Side-chain recognition between a minibinder and a lipocalin-like protein

The target is a lipocalin-like domain-containing protein from Hoylesella.

Target sequence: MKRNIRLSVCYFIIGCMFVSCDLETERAGRVEGMWHLEQVDSLQTNGVCDLSDRRLFWSFERRLMSLSDADWQHLEYLLRFNDTGDSLFLSDPYESNREKGDIAISDAAVLAPYGIHSLNDHFKIELLSGQKMLLSNTRWRLRFRKF

Starting 72-residue binder: MKKKKTYYQKPYDEMKKPFFKRKKKLEKFLKKIKKGEATPENFLFIEEYILLELRMLKKYLKMMEKVEKELK

Here is the predicted structure of the unmutated complex.
């Protein structure tokens, strides 16, 4: 079956709009949306990892956080998060496997490409605007641009 | 040879391939739900995942439209 791409996408988006209207009461707040991870700094070594040429994203919707790679070079993950206003806490990471079932993560090293180094990680929110987010903890500093 | 510059270069240009791959992935999961094969026991955040994936697809589409306008 062949369809006009624009028509197929239109039906898809219209369906999204109806569902979204009923769920606004549990919004993710200030962090809601899709954030391009542009840089990770190691505060222990002063190392800088420039990710501006990669397409790695942190995304937040309601109670869900996701780690995604538009180029599919890394696995994708699902986490819980809590935004206290001053801090962002991450927990309960799973490998996203929507074919066979999500897989609980027991080794935080798999999250390192996305700037996360603990199964229960936390960051001070140094900056959060409509365009930029800056997170830090004792070991790392992460820089984002809103996508 | 023409070079396109500005903020529509990597990582924001050429979102067509990522868009359709992600759309196909979501459609596959929606079919699994329709068949009753997706349960909360095996798939966490079913509702939130669908909403989040749709938001990402919308963002990809907006970026493709911006780039298409700039290139005619």
């Amino acid at each position: 079956m062949k369809r006009n791409i624009r028509l197929s996408v239109c039906y898809f988006i219209i369906g999204c709009m109806f569902v979204s209207c009923d769920l606004e009461t549990e919004r993710a707040g200030r962090v809601e949306g899709m954030w391009h991870l542009e840089q990770v700094d190691s505060l222990q070594t002063n190392g800088v990892c420039d990710l501006s040429d990669r397409r790695l994203f942190w995304s937040f919707e309601r109670r869900l956080m996701s780690l995604s790679d538009a180029d599919w070079q890394h696995l994708e993950y699902l986490l819980r998060f809590n935004d206290t206003g001053d801090s962002l806490f991450l927990s309960d990471p799973y490998e996203s496997n929507r074919e066979k079932g999500d897989i609980a993560i027991s080794d935080a090293a798999v999250l390192a490409p996305y700037g996360i180094h603990s199964l229960n990680d936390h960051f001070k929110i140094e900056l959060l605007s409509g365009q930029k987010m800056l997170l830090s903890n004792t070991r790392w500093r992460l820089r984002f641009r809103k996508f | 040879m023409k070079k396109k510059k500005t903020y529509y270069q990597k990582p924001y240009d050429e979102m067509k391939k990522p868009f359709f791959k992600r759309k196909k992935k979501l459609e596959k999961f929606l079919k699994k739900i329709k068949k009753g094969e997706a349960t909360p026991e095996n798939f966490l955040f079913i509702e939130e995942y669908i909403l989040l994936e749709l938001r990402m697809l919308k963002k990809y589409l907006k970026m493709m439209e911006k780039v298409e306008k700039e290139l005619k």

Every statement about binding here rests on a prediction, and the structures too are computed rather than measured.

Round 1 makes the substitution R22->F in the binder's second helix, and predicted affinity falls sharply. Arginine both lies against target W72 and forms a salt bridge with target E76. Phenylalanine keeps only the tryptophan contact, suggesting that the positive charge matters here. The starting binder remains the working design.

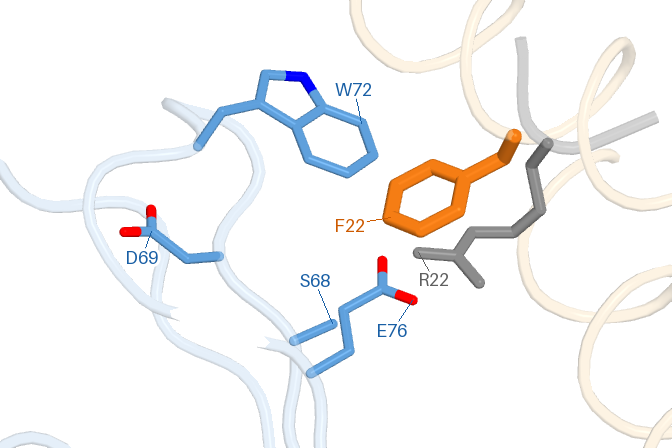
R22->F near target W72 and E76, with the old side chain gray, the new one orange and target residues blue. Here and below, any dashes link polar atoms that lie close in one sampled model; the discussion ignores those that don't recur across predictions.

Round 2 combines L54->K and K59->V in the third helix, and predicted binding is essentially unchanged. K54 gives up leucine's contact with target F12 and C16. V59 still meets target M34 and F147 but cannot hydrogen-bond to the F147 backbone. The lost contacts may be dispensable, or offset by new ones around binder E48 and L51. Neither substitution is kept.

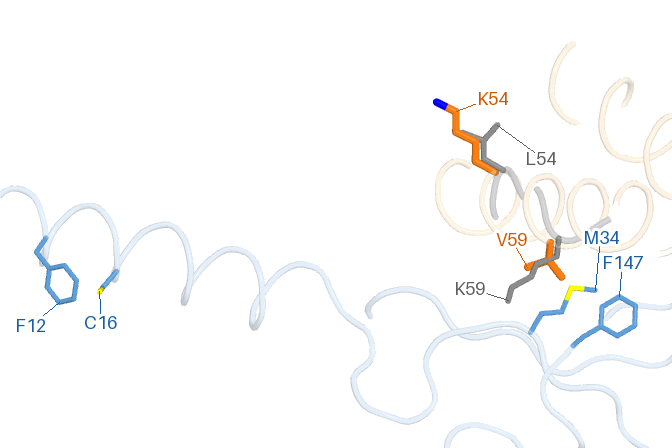
L54->K and K59->V with target F12, C16, M34 and F147.

In round 3, F45->I with E48->M is computed to be highly unfavorable. F45, in the loop before the third helix, had rested on target L64 and R80, while nearby E48 paired with target R62 and R63. No reliable bound arrangement emerges. Losing either the ring or the acid beside these arginines could be responsible.

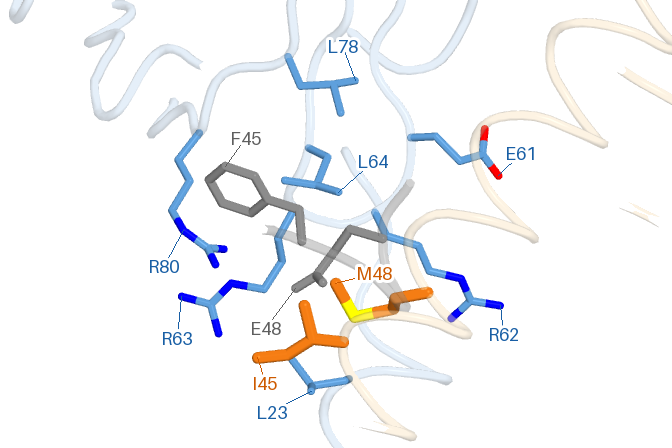
F45->I and E48->M with target R62, R63, L64 and R80.

Round 4 tests E14->Y and K23->A, which leave predicted affinity about level and are set aside. In the binder's first loop, Y14 retains a backbone hydrogen bond to target R55 and adds packing against that residue and F147. A23 drops a marginal contact with target S8. Binder N42 and L44 lose hydrogen bonds to target D102, which may cancel any gain.

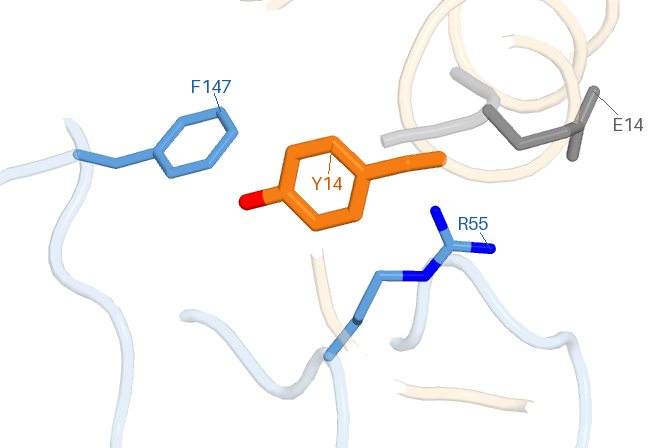
E14->Y with target R55 and F147.

Round 5 pairs P18->M with F45->D, and predicted binding is weaker. In the second helix, M18 reaches target R55 as well as A70, which proline already touched. D45 stays against target L64 and forms a salt bridge with R80. However, the binder shifts, and its E14 loses the hydrogen bond to target R55. A new charge pair evidently does not ensure a better overall fit.

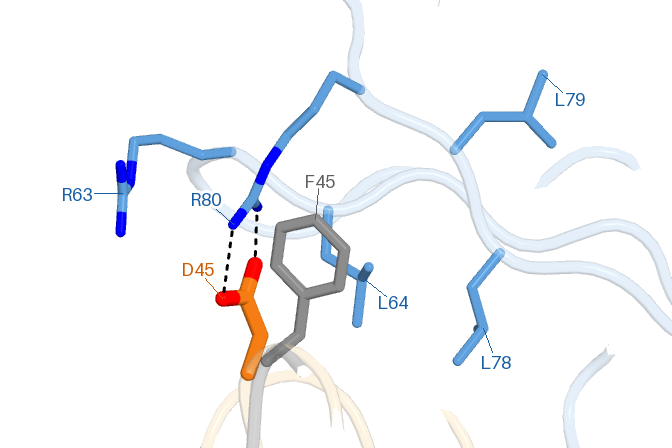
F45->D with target R63, L64, L78 and R80.

Round 6 brings L54->Y and Y60->W to the third helix, with little effect on predicted binding. The larger W60 extends from target M34 and F147 to F57 and A70, while Y54 leaves target F12 and C16 and binder R22 slips off target W72. The gains and losses may balance, and the working design stands.

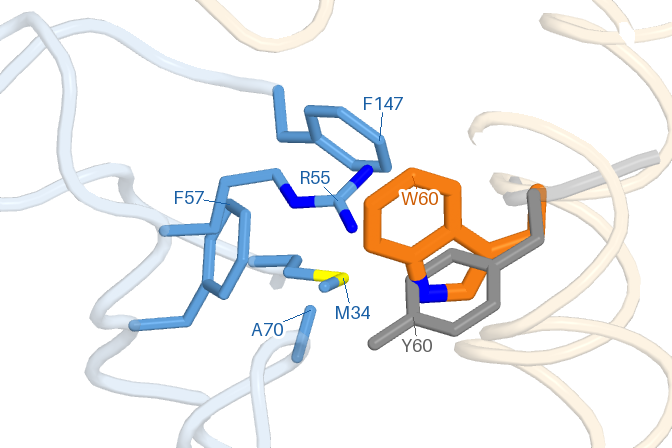
Y60->W with target M34, F57, A70 and F147.

In round 7, F43->G is predicted to weaken binding severely. The binder's loop phenylalanine had lain along the target loop from R98 to G101, and without it the complex cannot be modelled with confidence. Glycine removes that broad surface and adds backbone flexibility, both plausible costs.

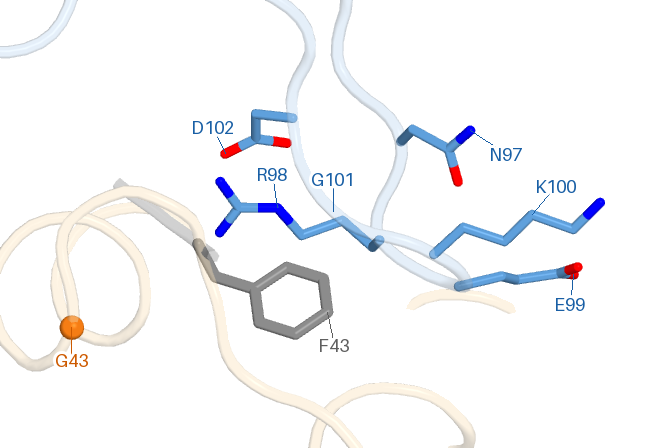
F43->G laid onto the earlier pose, beside target N97 to D102.

Round 8 introduces P11->S in the first helix, and predicted affinity falls. Proline had rested against target H36, whereas serine only grazes target R55. The nonpolar ring probably supplies packing or rigidity that a small polar side chain lacks.

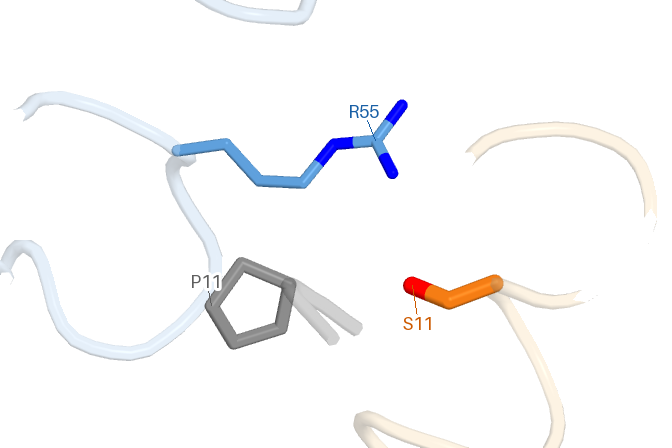
P11->S near target R55, with the old binder laid onto the new pose.

Round 9 joins K32->N and L57->V, and predicted binding is far weaker. From the second helix, K32 had touched target E99 and hydrogen-bonded to its backbone, while L57 in the third helix only brushed target F12. No dependable pose is found. Asparagine may be too short to reach E99, but valine could also disturb the binder's helix.

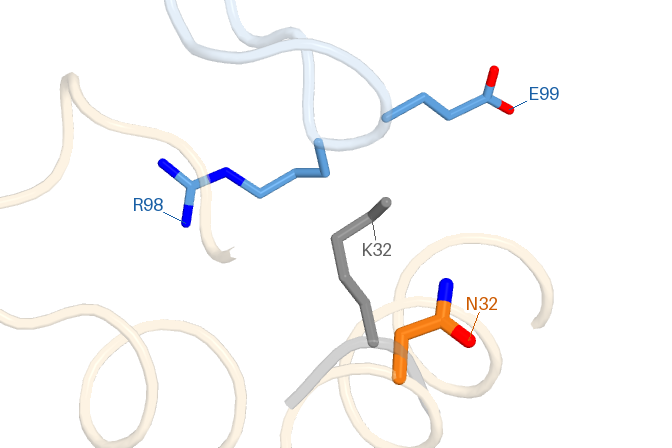
K32->N laid onto the earlier pose, beside target R98 and E99.

With L26->F in round 10, predicted affinity holds roughly steady. This second-helix position loses its contact with target F12, again suggesting that the target's hydrophobic N-terminal stretch contributes little. The substitution is not adopted.

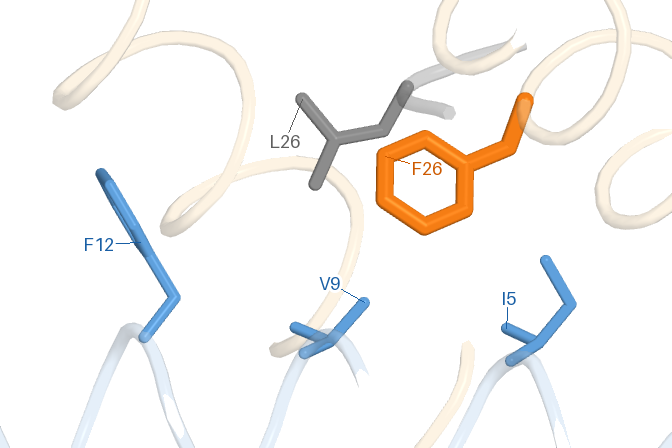
L26->F with target I5, V9 and F12.

The round 11 substitution, K10->N, is computed to be about neutral. Binder K10 lies at the fringe of the interface, scarcely reaching target D53, and asparagine has no lasting partner. There seems little to lose, and lysine stays.

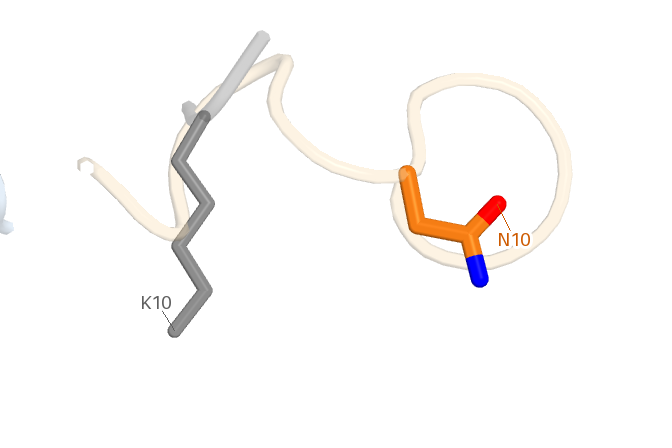
K10->N with the old binder laid onto the new pose and no target residue close enough to draw.

Round 12 places F29->E in the second helix, and predicted affinity falls steeply. The ring had packed against target R98. Glutamate might be expected to pair with that arginine, yet it finds no steady partner, and the binder moves, losing contacts with target R55, A70 and W72. R98 appears to prefer a flat aromatic face here to an opposite charge.

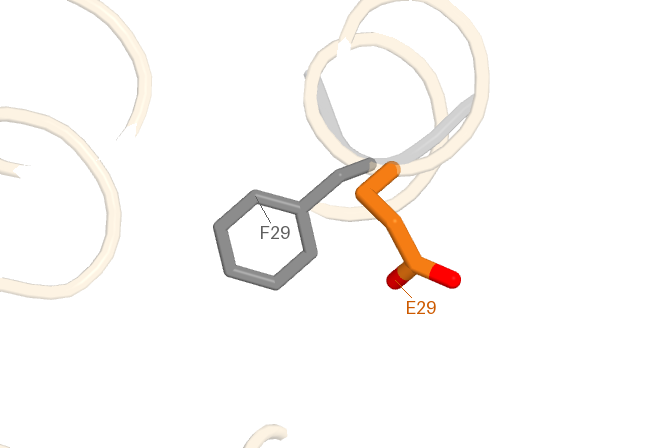
F29->E with the old binder laid onto the new pose and no target residue close enough to draw.

Round 13 makes L51->I in the third helix, and predicted binding is stronger. Isoleucine keeps the contact with target E61 and drops the one with L23, while distant binder Y12 gains target H36 and F57. The branched side chain may seat the binder differently, though the local contacts do not explain the gain. This variant becomes the working design.

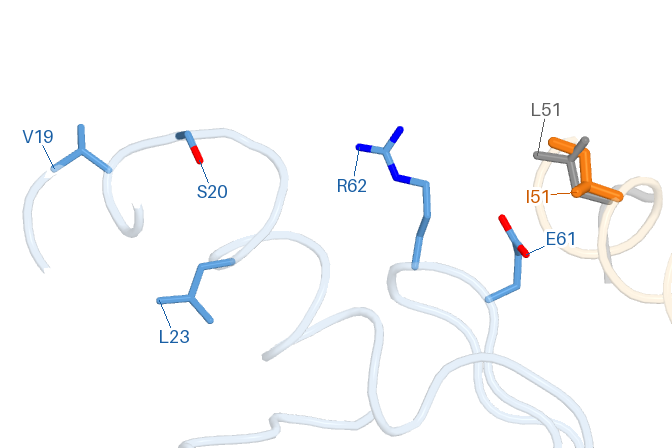
L51->I with target L23, E61 and R62.

In round 14, the neighboring substitution L52->K leaves predicted binding much the same and is not retained. Lysine meets the same target strand residues, S59, E61, L64 and S66. Its long aliphatic stem presumably stands in for leucine.

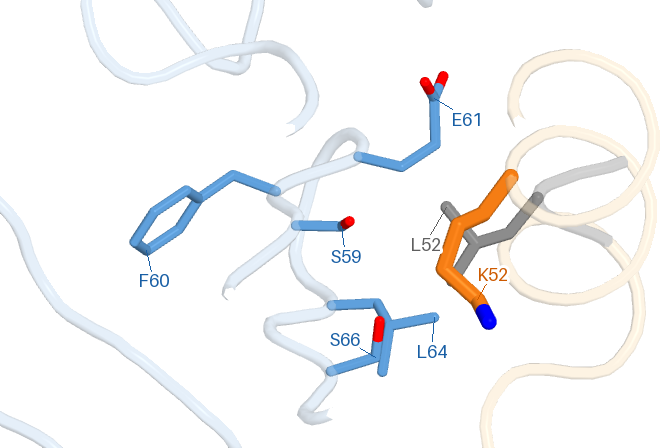
L52->K with target S59, E61, L64 and S66.

Round 15 applies K25->V and F29->W to the second helix, a pair computed to be unfavorable. W29 still lies on target R98, but V25 loses lysine's salt bridge to target E76 and hardly reaches W72. The shortened side chain is a plausible cause, although the bulkier ring cannot be excluded.

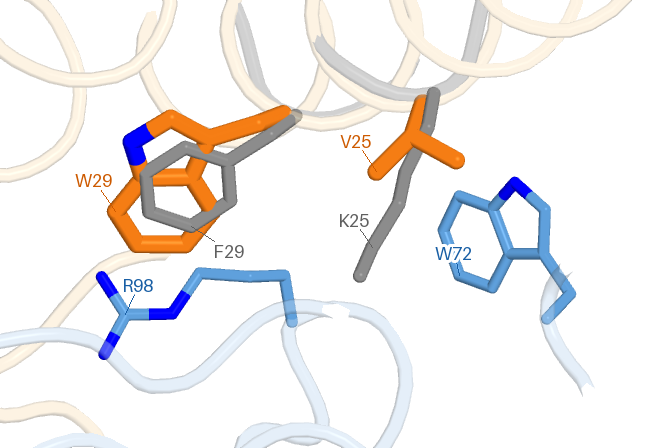
K25->V and F29->W with target W72 and R98, the old binder laid onto the new pose.

Round 16 tries F45->Q with M63->W, and predicted affinity falls a long way. Binder F45 had covered target R63, L64 and R80, and M63 in the third helix touched target F147. The variant has no convincing docked position. Every replacement of F45 has accompanied a predicted loss, but always alongside another substitution, so the case for its ring is indirect.

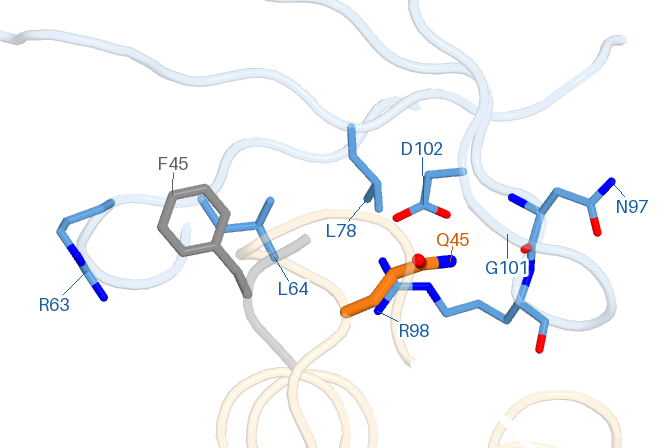
F45->Q laid onto the earlier pose, near target R63, L64 and L78.

Round 17 alters adjacent loop residues, F43->Y and L44->P, and predicted affinity rises. Y43 preserves aromatic packing on target R98 and G101 and adds hydrogen bonds to their backbone. P44 gives up leucine's backbone hydrogen bonds but rests against target Y94 and D102, while binder F45 gains target L78 and Y94. The hydroxyl may anchor the loop and proline may stiffen it, though their shares cannot be separated. Both enter the working design.

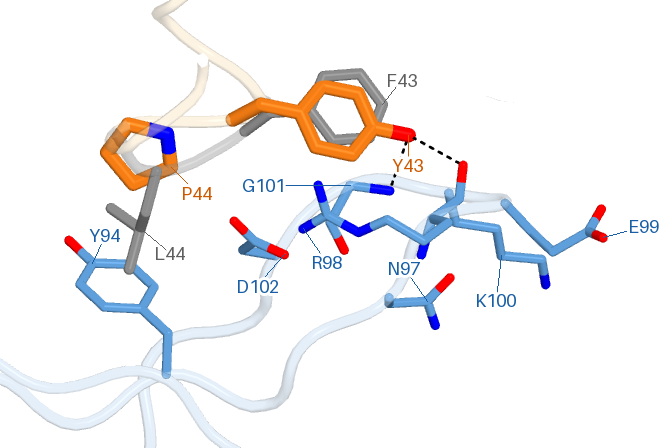
F43->Y and L44->P with target Y94, R98, G101 and D102, the old binder laid onto the new pose.

In round 18, P18->M on its own is predicted to weaken binding. Methionine again adds target R55 to the A70 contact, but binder P11 loses its hold on target R55, and binder Y12 its hydrogen bond to target H36. The longer side chain may displace the first helix, and could also have contributed to the loss in round 5.

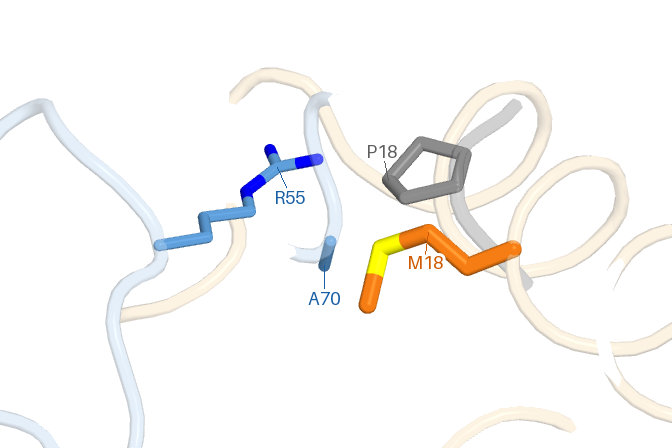
P18->M with target R55 and A70.

Round 19 reverses a charge with K17->E, and predicted binding hardly moves. Neither side chain makes steady contact with the target from this second-helix position, which probably explains the indifference. The working design keeps lysine.

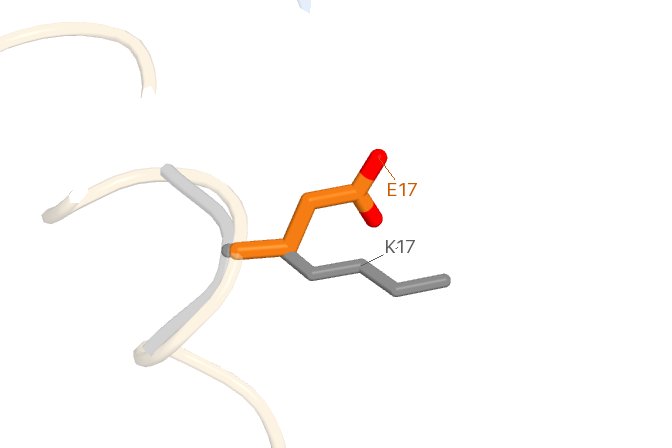
K17->E, with no target residue close enough to draw.

The best design overall is that of round 17, which carries L51->I, F43->Y and L44->P and is predicted to bind more strongly than the starting binder.

Final sequence: MKKKKTYYQKPYDEMKKPFFKRKKKLEKFLKKIKKGEATPENYPFIEEYIILELRMLKKYLKMMEKVEKELK

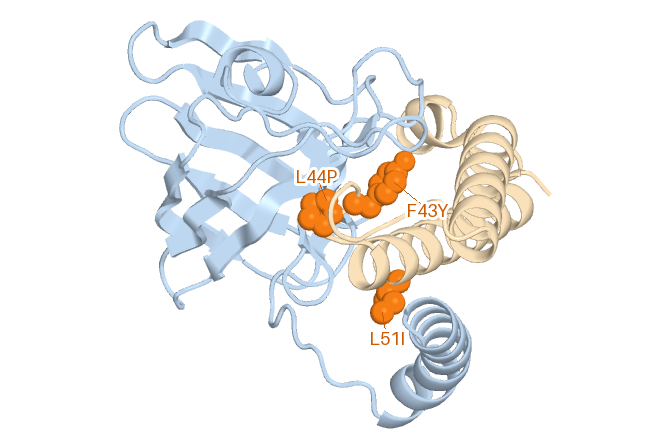
The final complex, with the target pale blue, the binder pale orange and side chains that differ from the start as orange spheres.

The predictions favor a binder that lays aromatic rings against the target loop around R98. Binder position 29 suits phenylalanine, and position 43 needs a ring, with tyrosine followed by P44 the best combination tried. Position 22 favors a long cation that spans target W72 and E76. Isoleucine is preferred to leucine at 51, beside target E61, and proline suits 11 and 18, near target R55 and A70. Evidence from paired substitutions also supports keeping F45 and E48 by target L64 and R80, K25 by W72, and K32 by E99.

The predictions disfavor stripping the ring from binder position 29 or 43, removing the charge at 22, and putting serine at 11 or methionine at 18. Extra contact near target F147 brings no evident predicted gain, while contact with target F12 appears expendable. Binder positions 10, 17, 26, 52 and 54 tolerate the replacements tried and seem the safest places to vary.